# A helical minibinder against an actinomycete glutathione S-transferase

The surface covered on this glutathione S-transferase from Actinomycetes combines a proline- and alanine-rich loop, a hydrophobic helical patch and neighboring strands, with charged side chains scattered among them. An 82-residue minibinder meets it mainly through its third helix.

Target sequence: MTELLHLTEPGLWEAALAAGVYEGSTRGRTLAEEGFIHCSLPEQLEAVAALVYGDHPGPLVVLVIDTELVDVPIRYEAPAPGAPEYPHLYGPLPTSAVVEVRPWAAA

Starting binder: GHPLSEEELDEFFARGMRIALEVIEELGTRGKSYDEIEREFERRLAALGREMDMAEEQYDYIRRLFEFFVLMQYQLWKRANQ

Predicted complex (target, then binder):
Amino acid sequence: MTELLHLTEPGLWEAALAAGVYEGSTRGRTLAEEGFIHCSLPEQLEAVAALVYGDHPGPLVVLVIDTELVDVPIRYEAPAPGAPEYPHLYGPLPTSAVVEVRPWAAA
Amino acid sequence: GHPLSEEELDEFFARGMRIALEVIEELGTRGKSYDEIEREFERRLAALGREMDMAEEQYDYIRRLFEFFVLMQYQLWKRANQ
């Protein structure tokens, strides 16, 4: 099945499990602030990790999302012309749509 | 405000990307934080949107996309200047 990935901090995921939904987005921003949850295709994750979290001092996790379980719109959008398109979730991510949580290890 | 045409959007994006790079360089070399850089970028981008008479809803949508571009460029700049 088609998987999307989302890189986040373990504490945010733990809070999401308690709430039943994940509402984070790009490093330091929320769904409410950004308007969508910023996700990655598998081939995009390493670049996003390096660019967005390269100076992050703590541990990170990867949320593996099954798109068939996502009940909000998914749009593939570029931040600017010429840049790659990234998957954006336009609404809260139900924790039940996250089928695996992996520790992130820089390559 | 009006929805920008394709040609107007090309101009808006080109000028917006230049604003991002300029703000990052100007404020970054002065030791300003990412939050300060983002706020100044937002201020200048909003001014451009007003100059081009851009519809508010279109501006809000594109501004949110641009935020990730600014973050990416800032991180690249920061690494190049460490």
């Amino acid at each position: 099945m088609t998987e999307l990935l989302h890189l986040t901090e373990p504490g945010l995921w733990e809070a999401a499990l308690a709430a039943g939904v994940y509402e984070g987005s790009t490093r330091g921003r929320t769904l409410a602030e950004e308007g969508f949850i910023h996700c990655s295709l598998p081939e995009q994750l390493e670049a996003v990790a390096a660019l967005v979290y390269g100076d992050h001092p703590g541990p990170l996790v990867v949320l593996v999302i099954d798109t068939e379980l996502v009940d909000v719109p998914i749009r593939y959008e570029a931040p600017a012309p010429g840049a790659p398109e990234y998957p954006h979730l336009y609404g809260p991510l139900p924790t039940s749509a996250v089928v695996e949580v992996r520790p992130w290890a820089a390559a | 405000g009006h929805p920008l045409s394709e040609e107007e959007l090309d101009e808006f994006f080109a000028r917006g990307m230049r604003i991002a790079l300029e703000v990052i360089e100007e404020l970054g070399t002065r030791g300003k934080s990412y939050d300060e850089i983002e706020r100044e970028f937002e201020r200048r981008l909003a001014a451009l949107g007003r100059e081009m008479d851009m519809a508010e809803e279109q501006y809000d949508y594109i501004r949110r996309l641009f935020e990730f571009f600014v973050l990416m460029q800032y991180q690249l700049w920061k690494r190049a200047n460490q």

Every structure and binding outcome described here is computed rather than measured. Each mutant is made from and compared with the baseline, the best design so far.

## 1. Y61N

With Y61N in place, the binder is predicted to fall far short of the baseline. In helix 3, Y61 rests against target R75 and E77 and hydrogen-bonds to both. The mutant cannot be placed reliably; asparagine is probably too short to replace those contacts.

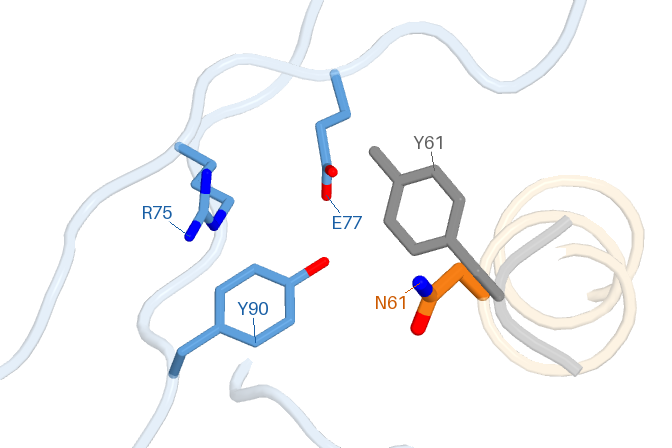
Y61N beside target R75, E77 and Y90, with the old side chain gray, the new one orange and target residues blue. The close-ups each come from a single predicted structure, whose polar contacts are dashed; the text counts only contacts that most of the models share.

## 2. Q75K

Q75K greatly weakens predicted binding. Q75, in helix 3, lies against target L51, and the lysine mutant has no dependable binding geometry. Placing a charge beside that leucine may be costly, even with target D55 nearby.

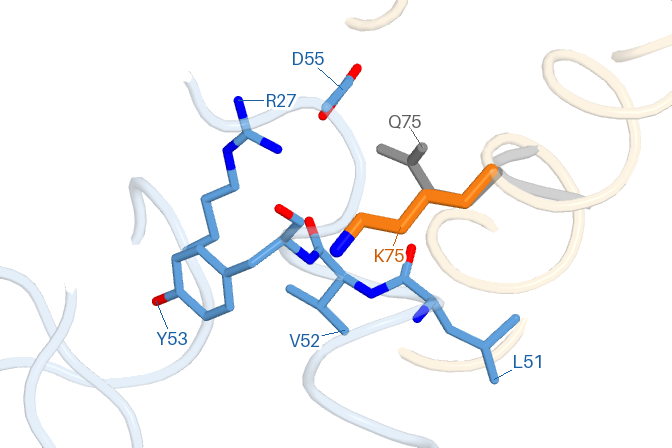
Q75K, overlaid on the baseline pose, near target L51, V52 and D55.

## 3. F68S

F68S probably impairs binding severely, according to the model. The F68 ring reaches from helix 3 to target T26, H38, V52, P79 and Y86. With serine the docking becomes uncertain, suggesting that a small polar group alone serves this partly nonpolar site poorly.

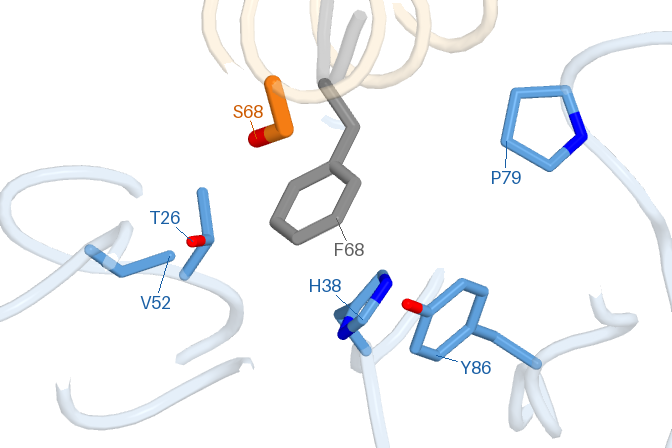
F68S among target T26, H38, V52, P79 and Y86.

## 4. F68G

With F68G, the binder is expected to underperform the baseline by a wide margin. No trustworthy complex emerges. Glycine offers nothing in place of the ring and may also loosen helix 3.

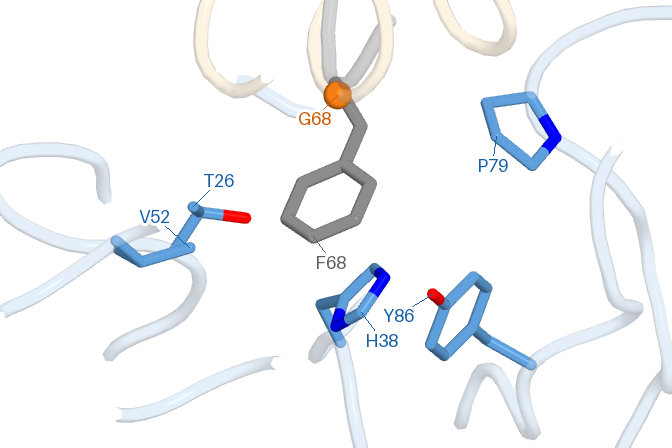
F68G, overlaid on the baseline pose, among target H38, V52, P79 and Y86.

## 5. L76M

L76M leaves predicted binding essentially unchanged. Both side chains reach target L51 from helix 3, so either hydrophobic shape appears adequate. The baseline keeps leucine.

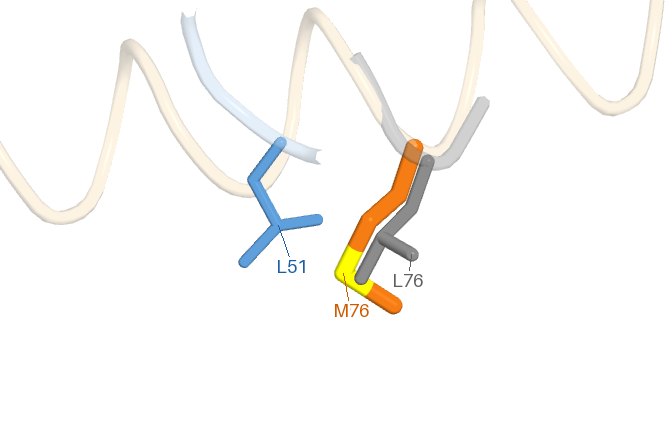
L76M beside target L51.

## 6. F68T and L76Y

Together, F68T and L76Y are predicted to impair binding severely. Threonine replaces the ring facing target P79 and Y86, while tyrosine adds bulk where leucine meets target L51. The binder's placement is unresolved, and the two effects cannot be separated.

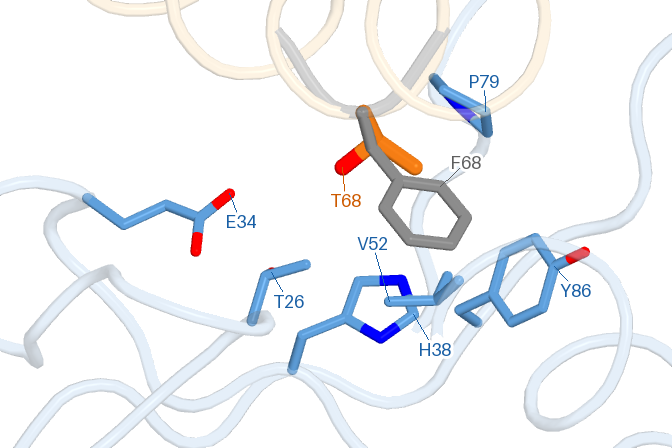
F68T, overlaid on the baseline pose, near target H38, V52, P79 and Y86.

## 7. F13I

With F13I in place, the modelled binder ranks far below the baseline. F13, in helix 1, covers target loop residues A80 and P81, whereas the mutant finds no convincing fit. Aromatic faces stack well on proline, an interaction that branched isoleucine probably cannot reproduce.

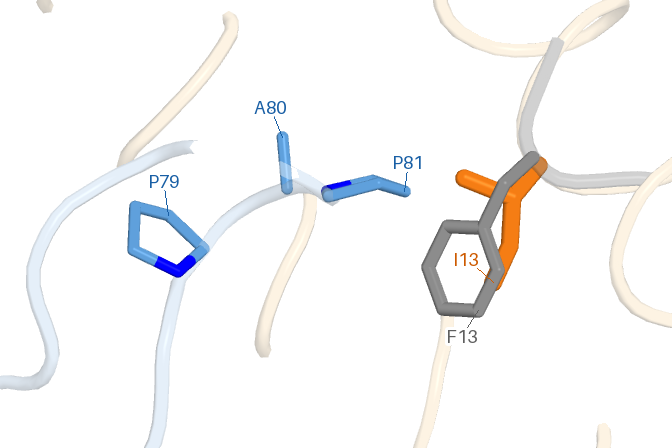
F13I beside target P79, A80 and P81.

## 8. E67R and Q75I

E67R and Q75I together weaken predicted binding. In helix 3, they replace a glutamate salt-bridged to target R29 and a glutamine touching target L51. The new contacts are too uncertain to interpret, and this mutant alone cannot assign the loss.

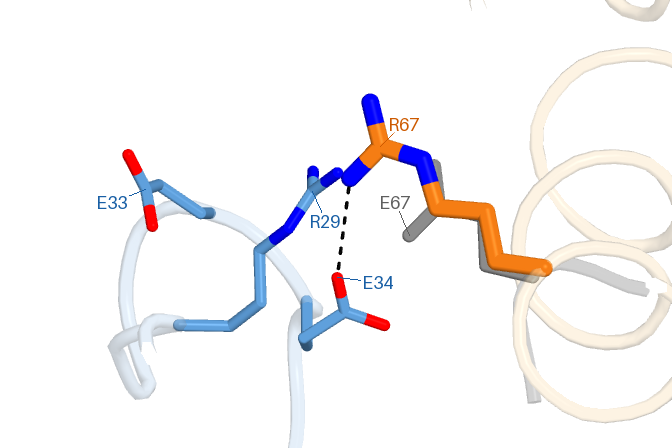
E67R in the double mutant, near target R29, E33 and E34.

## 9. E67R

E67R alone probably improves binding, by the model's estimate. Glutamate pairs with target R29 but also sits near the like charge of target E34. Arginine hydrogen-bonds to the target E33 backbone; this bond and relief of acidic repulsion may outweigh its own proximity to R29. E67R enters the baseline, and the comparison implicates Q75I in the preceding loss.

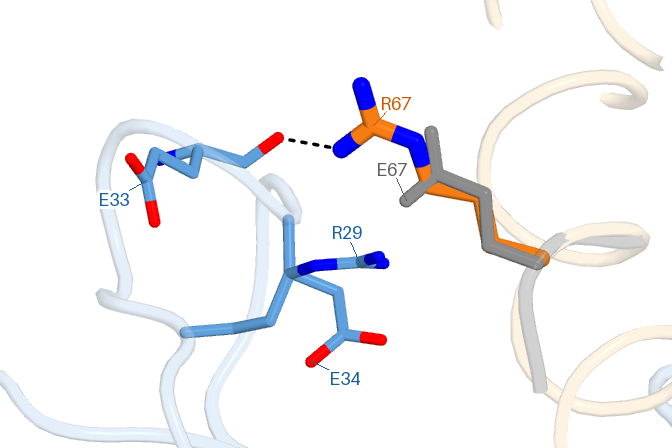
E67R near target R29, E33 and E34.

## 10. R79I

With R79I in place, the binder roughly matches the baseline in predicted binding. Near the end of helix 3, arginine hydrogen-bonds to the target A50 backbone, while isoleucine makes no lasting contact. The bond seems dispensable, though the baseline retains R79.

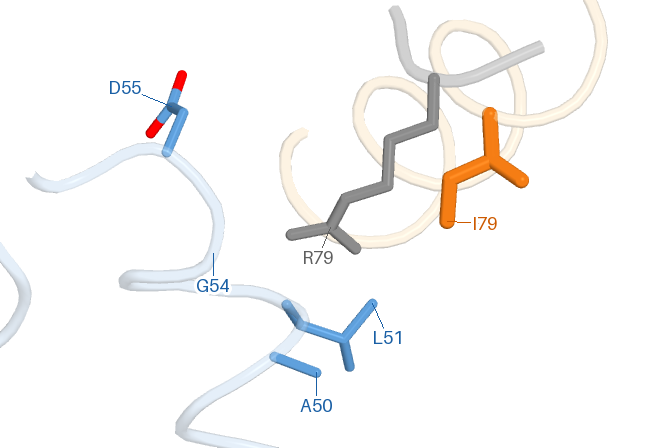
R79I near target A50, L51, G54 and D55.

## 11. R64D

R64D leaves computed binding about the same. In helix 3, arginine rests on target G35, whereas aspartate only grazes target E34, G35 and F36. A new salt bridge between binder D35 and target R29 may compensate. The substitution is not kept.

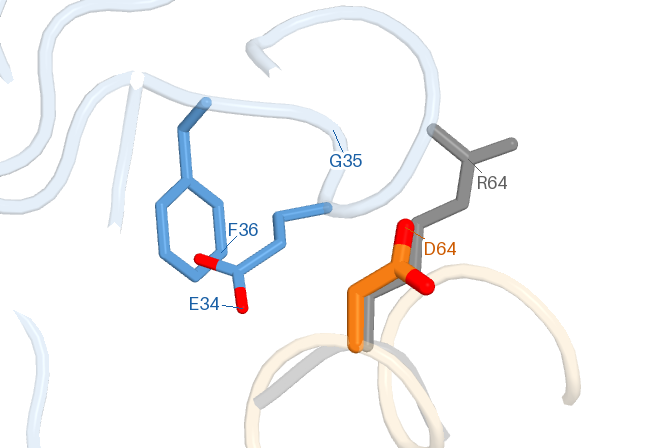
R64D beside target E34, G35 and F36.

## 12. F68Y

F68Y is expected to impair binding sharply. Phenylalanine fits among target H38, V52, P79 and Y86, but the tyrosine mutant has no well-defined placement. A hydroxyl at the ring's tip may lack room or a hydrogen-bond partner there.

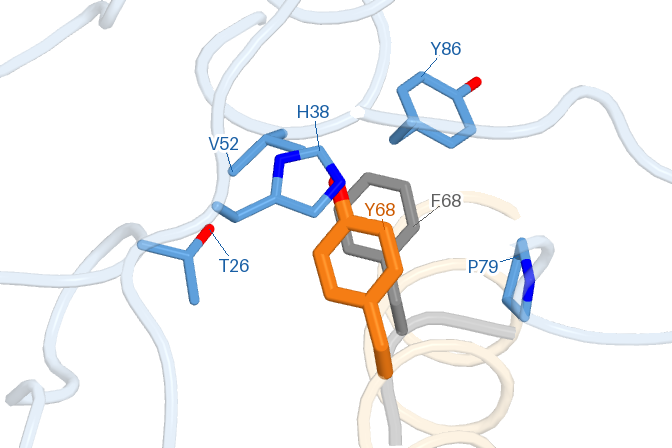
F68Y among target T26, H38, V52, P79 and Y86.

## 13. L21Q

With L21Q, the binder is predicted to perform much like the baseline. Neither side chain at this helix 1 position consistently reaches the target, which may explain the tolerance for added polarity. L21 stays.

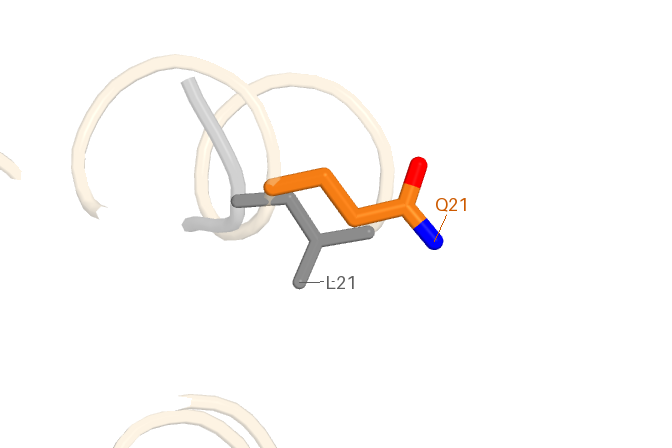
L21Q, with no target residue close enough to draw.

## 14. F13Y and F68T

F13Y and F68T together strengthen predicted binding. Y13 preserves the aromatic contact with target P81. T68 touches only target P79, giving up H38, V52 and Y86. Meanwhile, binder M72 comes against target Y86, binder Q75 hydrogen-bonds to target D55, and binder K78 settles against that same aspartate.

The smaller residue may let helix 3 seat differently. Yet F68T fares badly alongside L76Y in the starting binder, so its value seems to depend on context, and neither substitution earns the credit alone. Both enter the baseline.

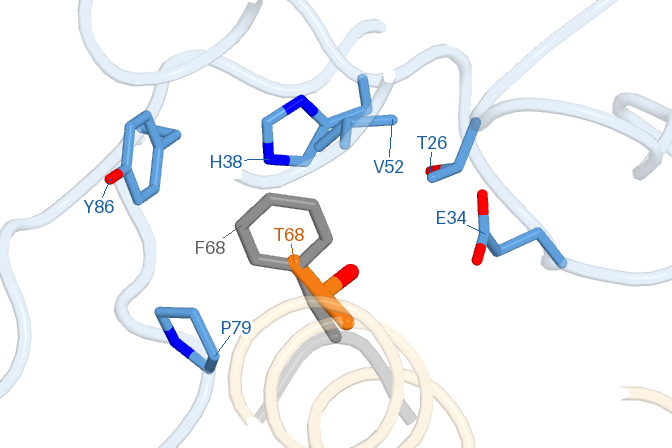
F68T among target H38, V52, P79 and Y86.

## 15. F69Y

F69Y probably makes little difference to modelled binding. Either ring reaches from helix 3 to target P79 and A80, and the hydroxyl adds no evident interaction. F69 remains.

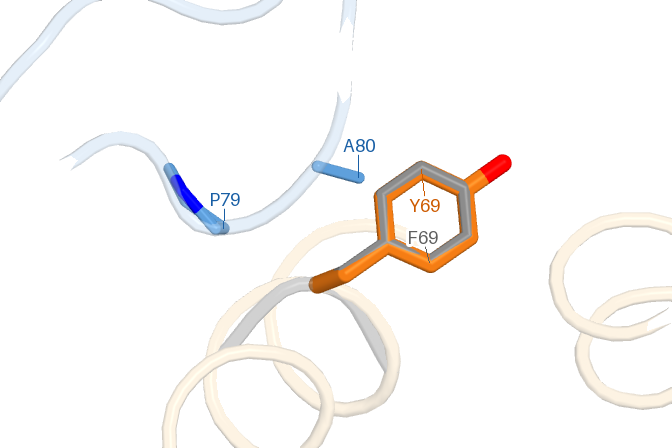
F69Y beside target P79 and A80.

## 16. M17V and K78L

With M17V and K78L in place, the binder is expected to roughly match the baseline. In helix 1, the shorter valine loses target A80. In helix 3, leucine still touches target D55 but cannot form lysine's salt bridge. Binder Y61 also loses packing against target R75, while binder Q75 gains a hydrogen bond to the target G54 backbone, perhaps offsetting these losses. Neither substitution is retained.

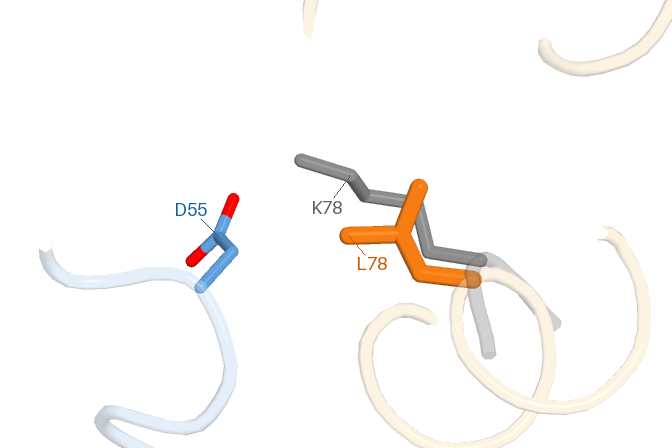
K78L beside target D55.

## 17. F66M

F66M strengthens computed binding. Phenylalanine at this helix 3 position merely brushes target P79 and A80, and methionine brushes only P79, so direct contacts do not explain the gain. Binder M17 now reaches target P81, possibly because the flexible replacement lets the helices adjust. F66M joins the baseline.

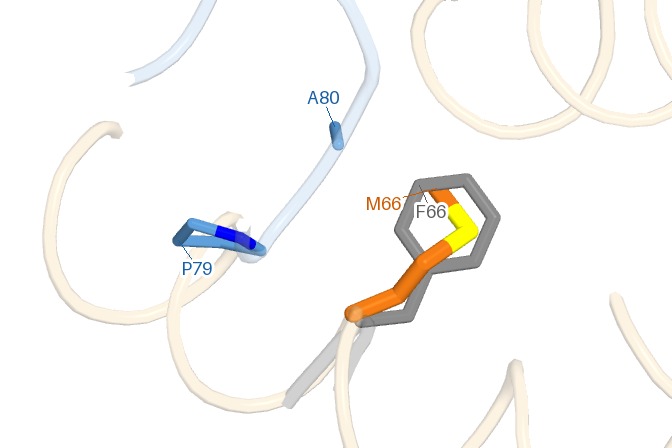
F66M near target P79 and A80.

## 18. Y61F

Y61F is predicted to impair binding. Phenylalanine still lies against target E77 but loses the hydrogen bonds to target R75 and E77. Since only the hydroxyl is removed, those bonds probably account for the difference. Y61 stays.

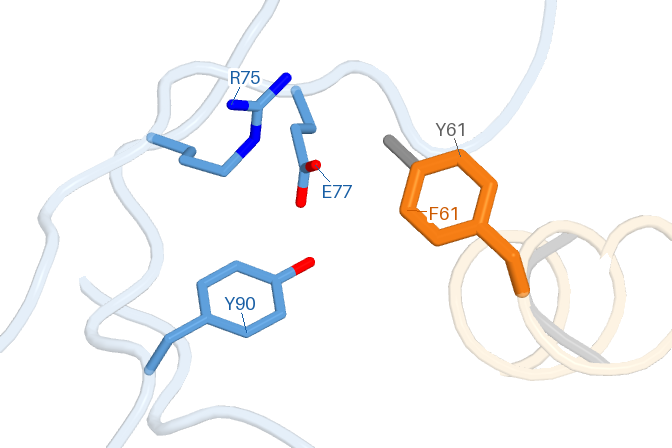
Y61F beside target R75, E77 and Y90.

## 19. M17I and Q75L

With M17I and Q75L in place, the modelled binder underperforms the baseline. I17 keeps target A80 but loses P81. L75 touches target L51 and V52 but forfeits glutamine's hydrogen bonds to the side chain and backbone of target D55.

Binder R67, L71 and K78 also lose packing against target R29, V52 and D55, respectively. New contacts from binder R79 to target A50 and L51 apparently do not compensate. The lost hydrogen bonds are a plausible cause, although neither substitution is isolated. Neither is kept.

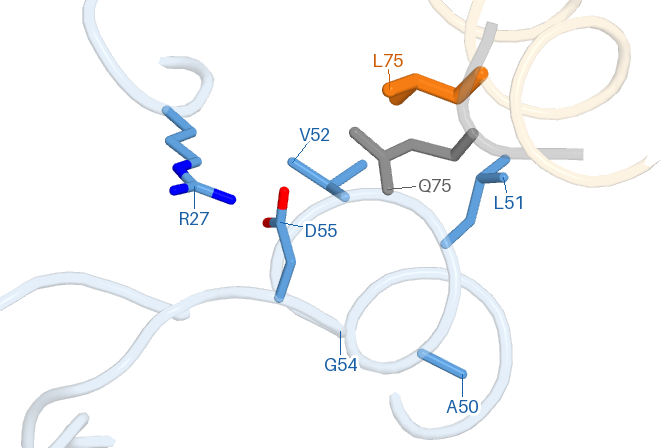
Q75L near target A50, L51, V52 and D55.

## What this target wants from a binder

The best design is mutant 17, which carries F13Y, F66M, E67R and F68T and is predicted to bind far better than the starting binder.

Final binder: GHPLSEEELDEFYARGMRIALEVIEELGTRGKSYDEIEREFERRLAALGREMDMAEEQYDYIRRLMRTFVLMQYQLWKRANQ

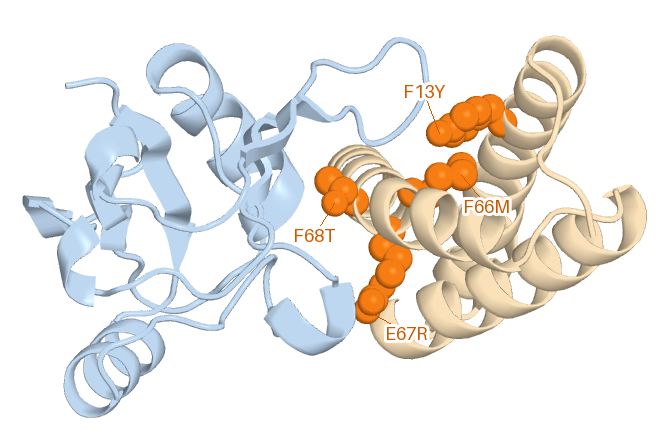
The final complex, with the target pale blue, the binder pale orange and side chains that differ from the start as orange spheres.

The predictions favor aromatic and flexible nonpolar side chains around the target's P79–P81 loop: a ring at binder position 13, supported by F69 and M17, with methionine at 66. Binder L71, M72 and L76 cover the hydrophobic surface of target L51, V52 and Y86.

The favored polar contacts come from tyrosine at 61 to target R75 and E77, arginine at 67 to the target E33 backbone, and glutamine at 75 to target D55. Position 68 depends on context: phenylalanine suits the starting interface, while threonine is favored together with Y13 in a binder carrying R67.

The predictions argue against isoleucine at 13, asparagine or phenylalanine at 61, glycine, serine or tyrosine at 68, and lysine or, less certainly, aliphatic residues at 75. Binder positions 21, 64, 69, 76 and 79 tolerate the single substitutions tried, without a predicted gain.